Student: The target is a bacterial Rid family detoxifying hydrolase, with this sequence: MKEIMHSTYAHTPVGPYSLAVKAGSLIFMSGQIAPAATGANLYEAQTRAILNTIQSILHSWQLTMDNILKATIFLTDMNQFSVVNDVYASFFPTTPPARSCVEVSSLPKDSKVEIEVIVTAE

The starting minibinder has this sequence: GLTRKEFIEKADKLAKEFEEKGGEEKEELKKELEAWEKFKEEEKKKGKEDEPPTPDEIQFAKIILAAVFNNLKDPKELKRADKELEKLLEEL

A model of the two together, with the target as the first chain:
């Protein structure tokens, strides 16, 4: 039986998807984007905004970043990986989750970065 | 509903209140607060302060408040922060 998860911190879905779905102890969160984030480097700014949003969503479920098992980073320019990685590392100072990072042609709303996570509720 | 000006002012008050209650400000939070100041300046230049905020503007304010609230150490303050955000969004 799947359970649909909600959070005040999430963008309201505008299409046929849920913020996150829980099955047993696993929570599968939709990829998060932050096209409204601003800064000198959009890869840095969007990564920071996305990870702060994910942290707040997890907090609203009484979970922390330590509950993340797998993170997948999508970015539109792999030359920006070091910038994205530096921000990412600051949110995981201890044991980081499993990770993939891939370059894609484009992301929704002209986003530069998208991050999806799989989380354990235990 | 709220005008853009009213929404930004209320979000700014929340950010300032809870910034004062947070722990030591990390470089990442300082960067988010700098982005917030720049955003407020750009919104004034648009000259559309009496219109409702757009979904992107609401999302950006939520991003900033999330960064501020993630710096809180006291669980009671974090719960109060969550409730204040809910109240702000209900006014929209």
């Amino acid at each position: 039986m799947k359970e649909i998860m909600h959070s005040t911190y999430a963008h309201t879905p505008v299409g046929p998807y849920s913020l996150a779905v829980k099955a047993g102890s696993l929570i599968f969160m939709s990829g998060q984007i932050a096209p409204a984030a601003t800064g000198a480097n959009l890869y840095e700014a969007q990564t920071r905004a996305i990870l702060n949003t994910i942290q707040s969503i997890l907090h609203s479920w009484q979970l922390t970043m330590d509950n993340i098992l797998k993170a997948t980073i999508f970015l539109t320019d792999m030359n920006q990986f070091s910038v994205v990685n530096d921000v990412y590392a600051s949110f995981f100072p201890t044991t980081p989750p499993a990770r993939s990072c891939v370059e894609v042609s484009s992301l929704p709303k002209d986003s530069k970065v998208e991050i999806e996570v799989i989380v354990t509720a235990e | 509903g709220l005008t853009r000006k009213e929404f930004i002012e209320k979000a700014d008050k929340l950010a300032k209140e809870f910034e004062e209650k947070g722990g030591e400000e990390k470089e990442e939070l300082k960067k988010e607060l700098e982005a917030w100041e720049k955003f407020k300046e750009e919104e004034k230049k648009k000259g559309k302060e009496d219109e409702p905020p757009t979904p992107d503007e609401i999302q950006f304010a939520k991003i900033i408040l999330a960064a501020v609230f993630n710096n809180l150490k006291d669980p009671k303050e974090l719960k109060r922060a969550d409730k204040e955000l809910e109240k702000l969004l209900e006014e929209l």

Tutor: All the structures and binding effects we discuss are computed rather than measured.

Student: What does the replacement I63L do in the binder?

Tutor: It is predicted to be harmless, with no real gain. In the binder's third helix, I63 rests against the target's A49. Leucine keeps that contact and also reaches target loop residues A36 and A37. These alanines seem to accept either hydrophobic shape, and the starting design remains the current lead.

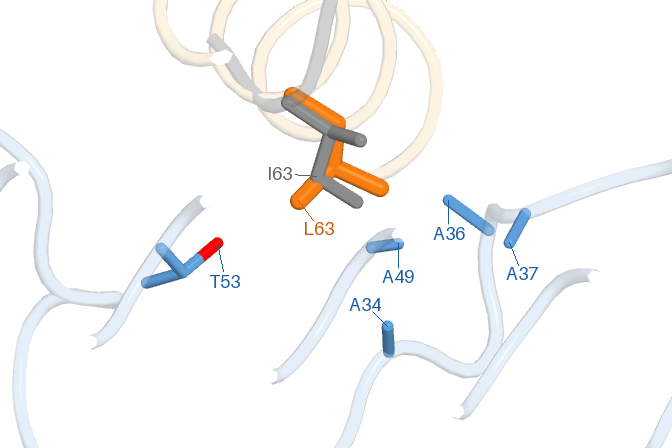
I63L is shown near A36, A37 and A49, with the old side chain in gray, the new one in orange and target residues in blue. Dashes in these pictures mark polar contacts in a single prediction; the text follows the consensus of the predictions, so the two can differ.

Student: How about D82T, in the fourth helix?

Tutor: That mutant comes out behind in the prediction. Aspartate and threonine both lie against the target's Y9 and hydrogen bond to it, and new hydrogen bonds even appear elsewhere. The contacts don't explain the loss, though aspartate's charge may make it a better partner for the tyrosine hydroxyl.

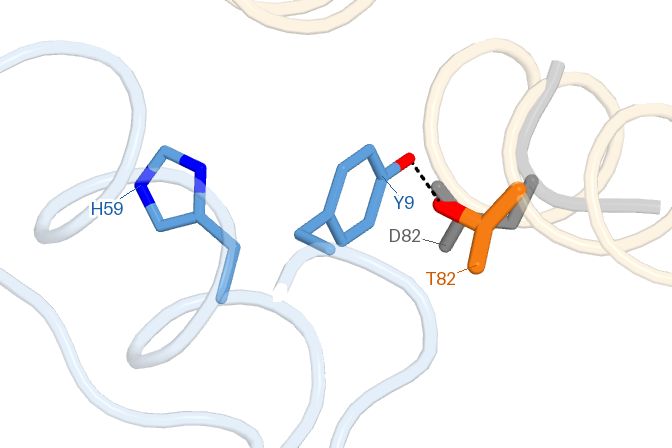
D82T appears with target residues Y9 and H59.

Student: And A66L, in the third helix?

Tutor: It is predicted to weaken binding greatly. Alanine touches the target's Y9, and leucine adds the target's S56. However, the binder's K62 loses its hydrogen bonds to the target backbone, and the binder's F69 loses contact with Y9. Leucine's shape may push its neighbors out of position.

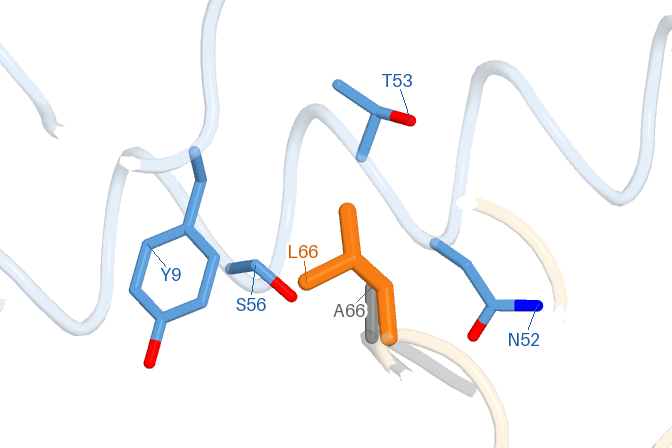
A66L is drawn among target residues Y9, N52, T53 and S56.

Student: What happens with I63V?

Tutor: The prediction puts it behind. Valine still meets the target's A49, but the binder's N70 loses its hydrogen bonds to the target's N52, and the binder's L78 leaves the target's H59. Meanwhile, the second helix gains contacts with the target's T38. Since leucine is tolerated here, valine may be too short to keep the binder seated the same way.

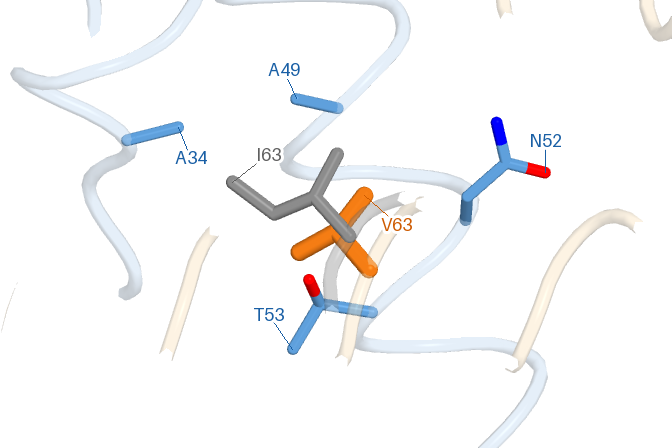
I63V is shown beside target residues A34, A49, N52 and T53.

Student: What about K62M, also in the third helix?

Tutor: This replacement is predicted to be helpful, and the mutant becomes the current lead. Lysine hydrogen bonds to the target backbone at T8 and A10 and lies against Y9. Methionine keeps only the Y9 contact, while the binder's Q59 gains contact with the target's P35 and A36, including a backbone hydrogen bond to A36. An uncharged, flexible chain may suit the aromatic ring and let the helix settle toward that loop.

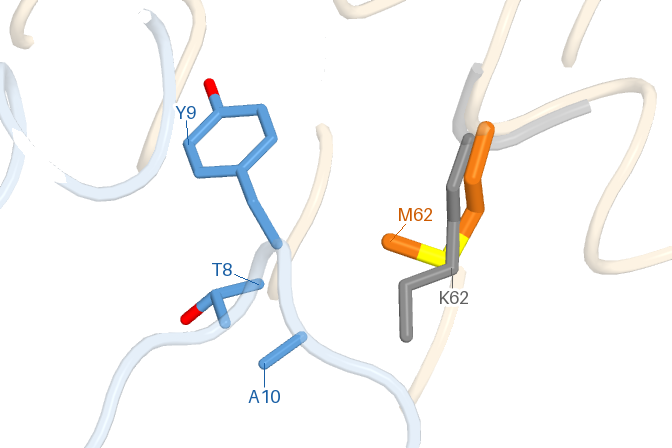
K62M appears alongside target residues T8, Y9 and A10.

Student: How does E32D/F60A/L85F fare on that background?

Tutor: It comes out ahead in the prediction, so all three replacements join the current lead. In the second helix, E32 touches the target's R48 without a salt bridge in the K62M model, whereas the shorter aspartate forms one. F60A gives up contact with the target's A37 and leaves only a graze of A36. F85 lies against the target's T8 and Y9 as leucine does, now with an aromatic ring. The charge pairing or the ring could help, but this mutant cannot separate their contributions.

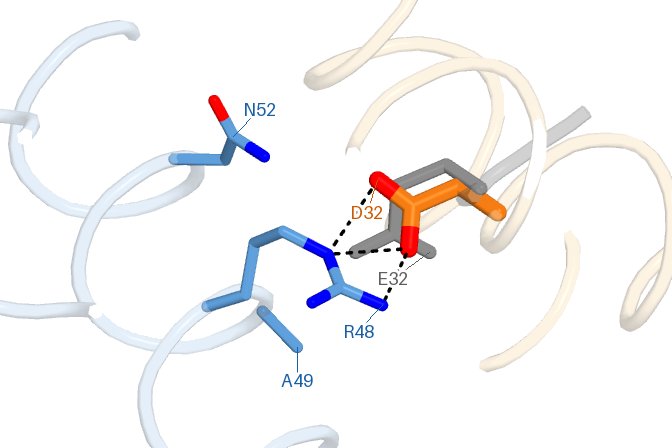
E32D is shown with target residues R48, A49 and N52.

Student: What does A66I do?

Tutor: It is predicted to strengthen binding and is carried into the current lead. Alanine at this stage touches only the target's N52, while isoleucine spans Y9, N52, T53 and S56. It appears to fill the space between the target's loop and helix. Isoleucine branches closer to the backbone than leucine, which may explain their opposite outcomes, although the surrounding binder sequence also differs.

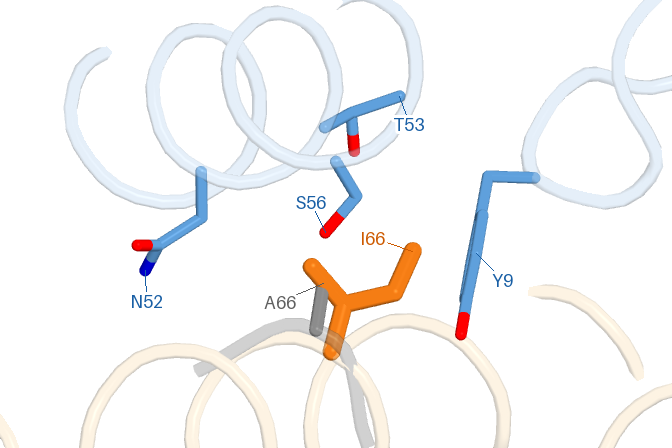
A66I is drawn among target residues Y9, N52, T53 and S56.

Student: And N70H, a turn further along that helix?

Tutor: The prediction is about level, so the current lead keeps asparagine. N70 hydrogen bonds to the target's N52 and S56 and touches Q55. Histidine preserves those bonds and adds one to Q55, while the binder's D32 loses some contact with the target's R48. This polar patch seems to accept either hydrogen-bonding side chain.

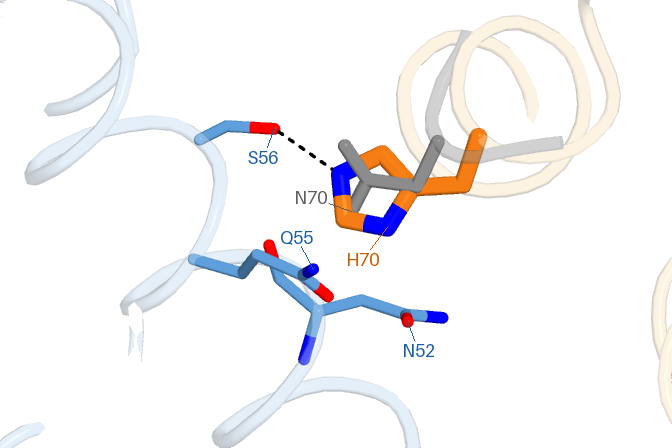
N70H appears with target residues N52, Q55 and S56.

Student: What is the outcome for K31R/M62Q/L78F?

Tutor: Together they are predicted to be harmful. In the second helix, arginine keeps lysine's salt bridge to the target's E44 but brings positive charge near the target's R48. Glutamine at 62 loses methionine's contact with the target's Y9 and only brushes H11. In the fourth helix, phenylalanine touches the target's H59 just as leucine does. Repulsion and lost hydrophobic contact are both plausible causes, but neither is isolated.

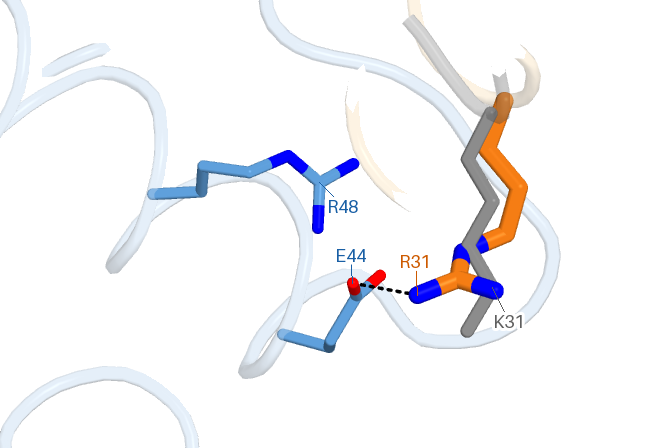
K31R is shown beside target residues E44 and R48.

Student: How about E28S/Q59T/F85H?

Tutor: This combination comes out behind in the prediction. Serine at 28 still touches the target's R48, without glutamate's negative charge. The binder's Q59 hydrogen bonds to the target backbone at I33 and A36 and lies along A34, P35 and A36; the shorter threonine loses those bonds and touches only H11 and A36. Histidine at 85 keeps the target's T8 and Y9 and adds a hydrogen bond to the T8 backbone. I suspect the looser hold on the loop, though any of the three could contribute.

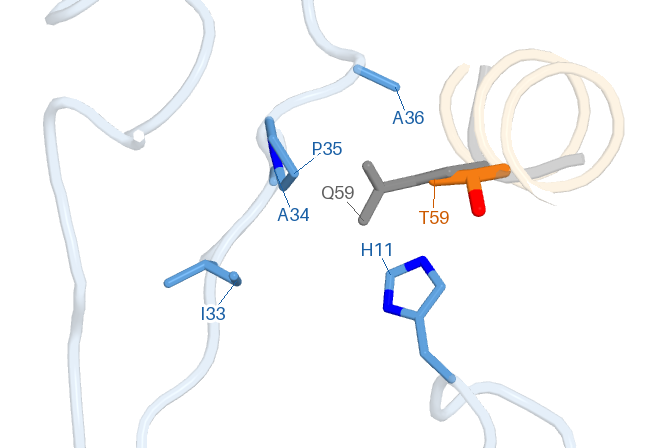
Q59T appears with target residues H11, I33, A34, P35 and A36.

Student: What about K31I/A35S/D82F?

Tutor: It falls far behind in the prediction, and the binder cannot be placed reliably on the target. That leaves only the old contacts to reason from. Isoleucine cannot make K31's salt bridge to the target's E44, and phenylalanine cannot make D82's hydrogen bond to the target's Y9. The binder's A35 has only glancing contact with the target's T38. Losing both polar interactions could account for the result, but the blame cannot be divided.

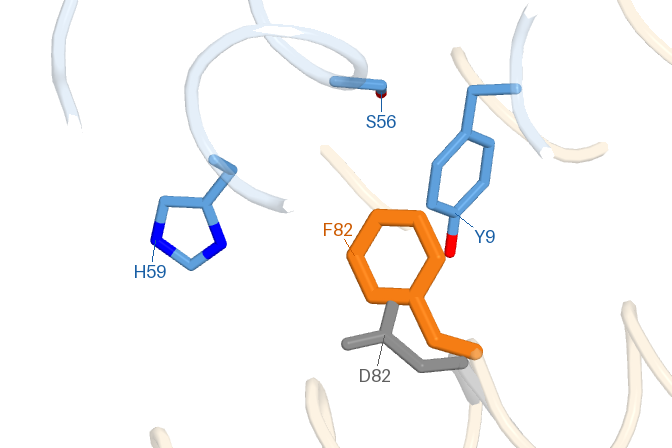
D82F is laid onto the earlier design's pose, near target residues Y9, S56 and H59.

Student: What does Q59E do by itself?

Tutor: It is predicted to be harmless, and the current lead stays as it is. Glutamate has glutamine's length and still lies along the target's A34, P35 and A36. It keeps the backbone hydrogen bond to A36, loses the one to I33 and gains contact with H11. Similar reach and a polar tip seem to be enough.

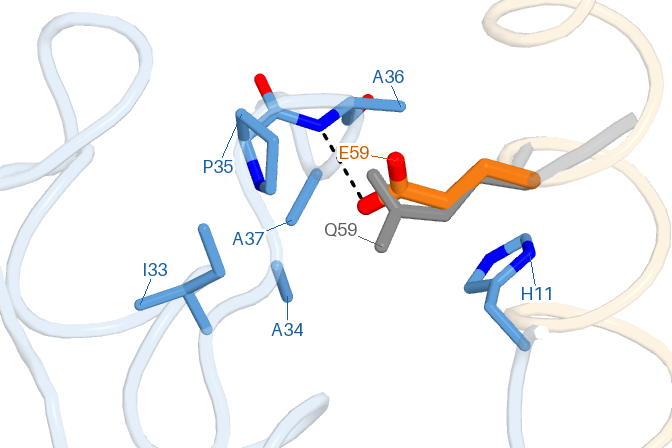
Q59E is drawn with target residue H11 and the stretch from I33 to A37.

Student: And D32Q?

Tutor: Binding is predicted to weaken sharply. Glutamine still touches the target's R48, but a neutral amide cannot replace aspartate's salt bridge. This single replacement suggests that the negative charge matters here, although the side chain also gets longer.

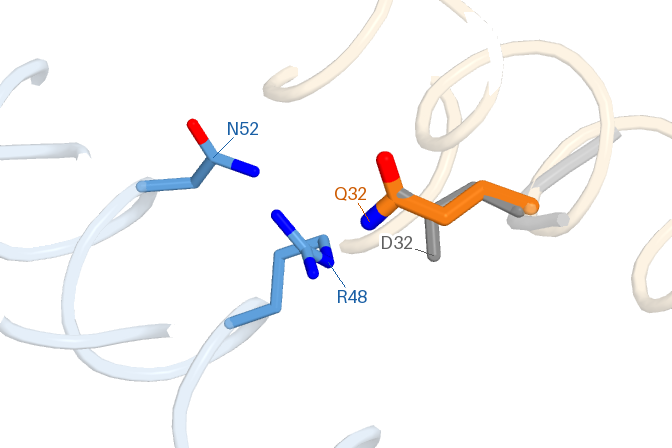
D32Q appears beside target residues R48 and N52.

Student: How does E28D fare, a turn earlier in that helix?

Tutor: It comes out about even in the prediction and is not adopted. Glutamate rests against the target's R48. Aspartate does too and forms a salt bridge with it, but also sits close to the target's negatively charged E44. The attraction and repulsion may cancel.

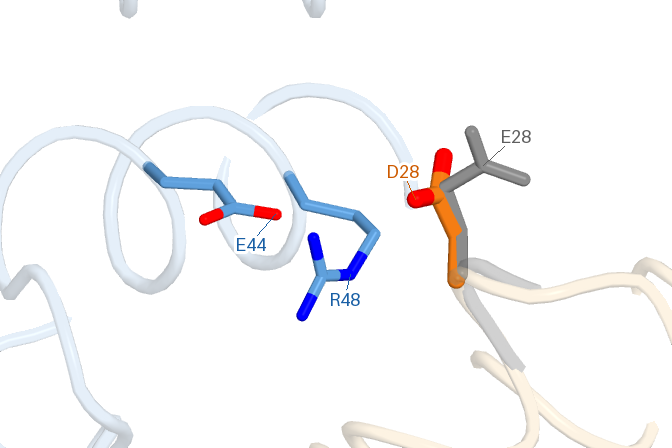
E28D is shown with target residues E44 and R48.

Student: What happens with Q59L?

Tutor: It is predicted to be very harmful. Leucine has no polar tip, so glutamine's hydrogen bonds to the target's I33 and A36 disappear, along with its contacts from A34 to A36. Leucine touches only the target's H11, and the binder's I66 loses the target's T53. Although the loop's side chains are nonpolar, its exposed backbone apparently needs a polar partner, which fits the tolerance for glutamate.

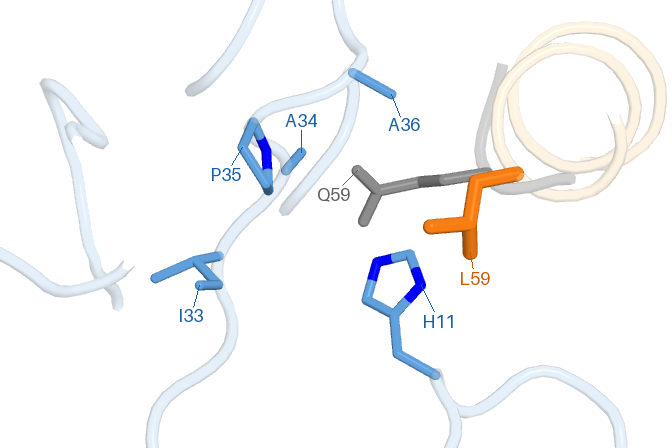
Q59L appears with target residues H11, I33, A34, P35 and A36.

Student: What about I66H?

Tutor: The prediction puts this mutant behind. Histidine touches the target's Y9, N52, T53 and S56, as isoleucine does, and adds a hydrogen bond to the Y9 backbone. The contacts alone don't explain the loss. A flat, polar ring may fit less snugly or cost more to bury, and the leucine result suggests that this space is particular about shape.

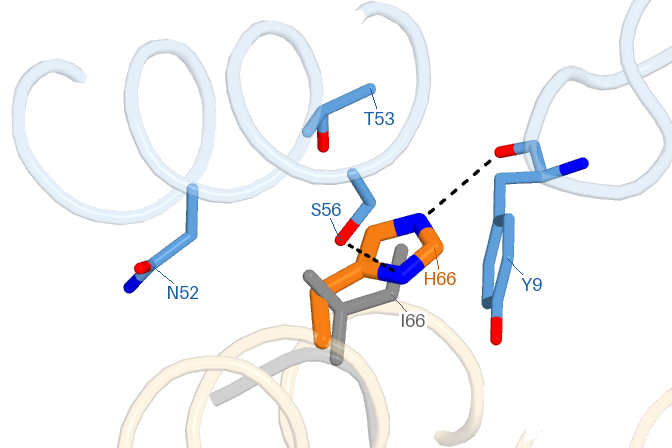
I66H is drawn among target residues Y9, N52, T53 and S56.

Student: And D32Y?

Tutor: It is predicted to weaken binding by a wide margin. Tyrosine lies against the target's R48 and hydrogen bonds to N52 and the A49 backbone, but aspartate's salt bridge is gone. The binder's K31 also loses its salt bridge to the target's E44, and a new one between the binder's E28 and R48 does not make up the difference. As with glutamine, neutral contacts seem a poor substitute for the charge.

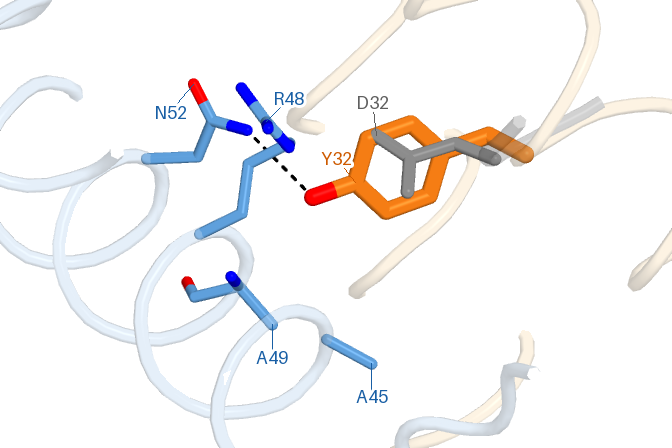
D32Y appears with target residues A45, R48, A49 and N52.

Student: What does A81D do, in the fourth helix?

Tutor: It comes out far behind in the prediction, with no trustworthy model of the complex. Alanine makes only marginal contact with the target's Y9, so lost contact explains little. Aspartate might destabilize the helix or put a charge somewhere poorly exposed to water, but that is conjecture.

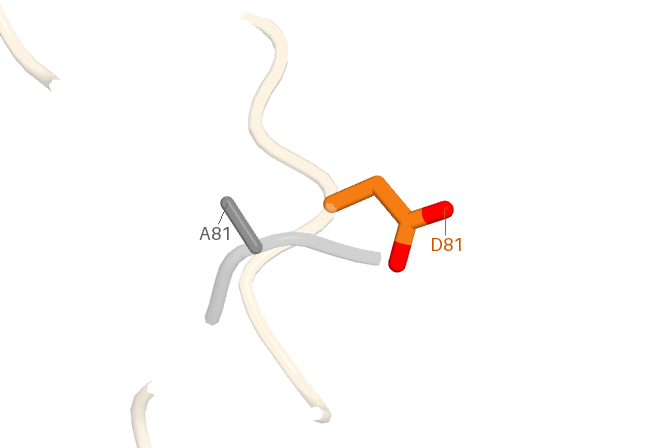
A81D is laid onto the earlier design's pose, with no target residue close enough to be drawn.

Student: Which design is best overall?

Tutor: The current lead, carrying E32D/F60A/K62M/A66I/L85F, comes out far ahead of the start in the prediction, and its interface is modelled with confidence. Its sequence is: GLTRKEFIEKADKLAKEFEEKGGEEKEELKKDLEAWEKFKEEEKKKGKEDEPPTPDEIQAAMIILIAVFNNLKDPKELKRADKEFEKLLEEL

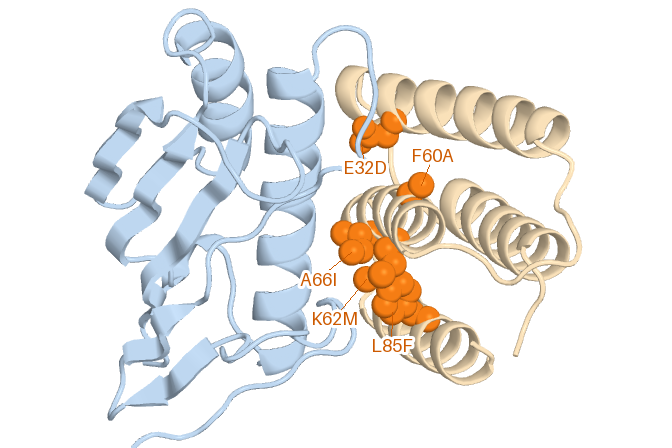
The whole final complex shows the target in pale blue, the binder in pale orange and the side chains that differ from the start as orange spheres.

Student: So what does this target want from a binder?

Tutor: The predictions favor a hydrophobic center on the binder's third helix. I66 fits between the target's Y9 and the helix bearing N52, T53 and S56, while M62 and F69 lie against Y9, joined by F85 from the fourth helix. Position 63 takes isoleucine or leucine against the target's alanines.

Around that center, they favor matched polar partners on the binder: aspartate at 32 for the target's R48, glutamine or glutamate at 59 for the loop backbone at A36, asparagine or histidine at 70 for N52 and S56, and aspartate at 82 for Y9. The binder's K31 pairs with the target's E44, though it is never replaced alone.

They argue against neutral side chains at binder position 32, leucine at 59, valine at 63, leucine or histidine at 66, aspartate at 81 and threonine at 82. Extra hydrogen bonds do not reliably improve predicted binding here, so shape and charge should be matched first.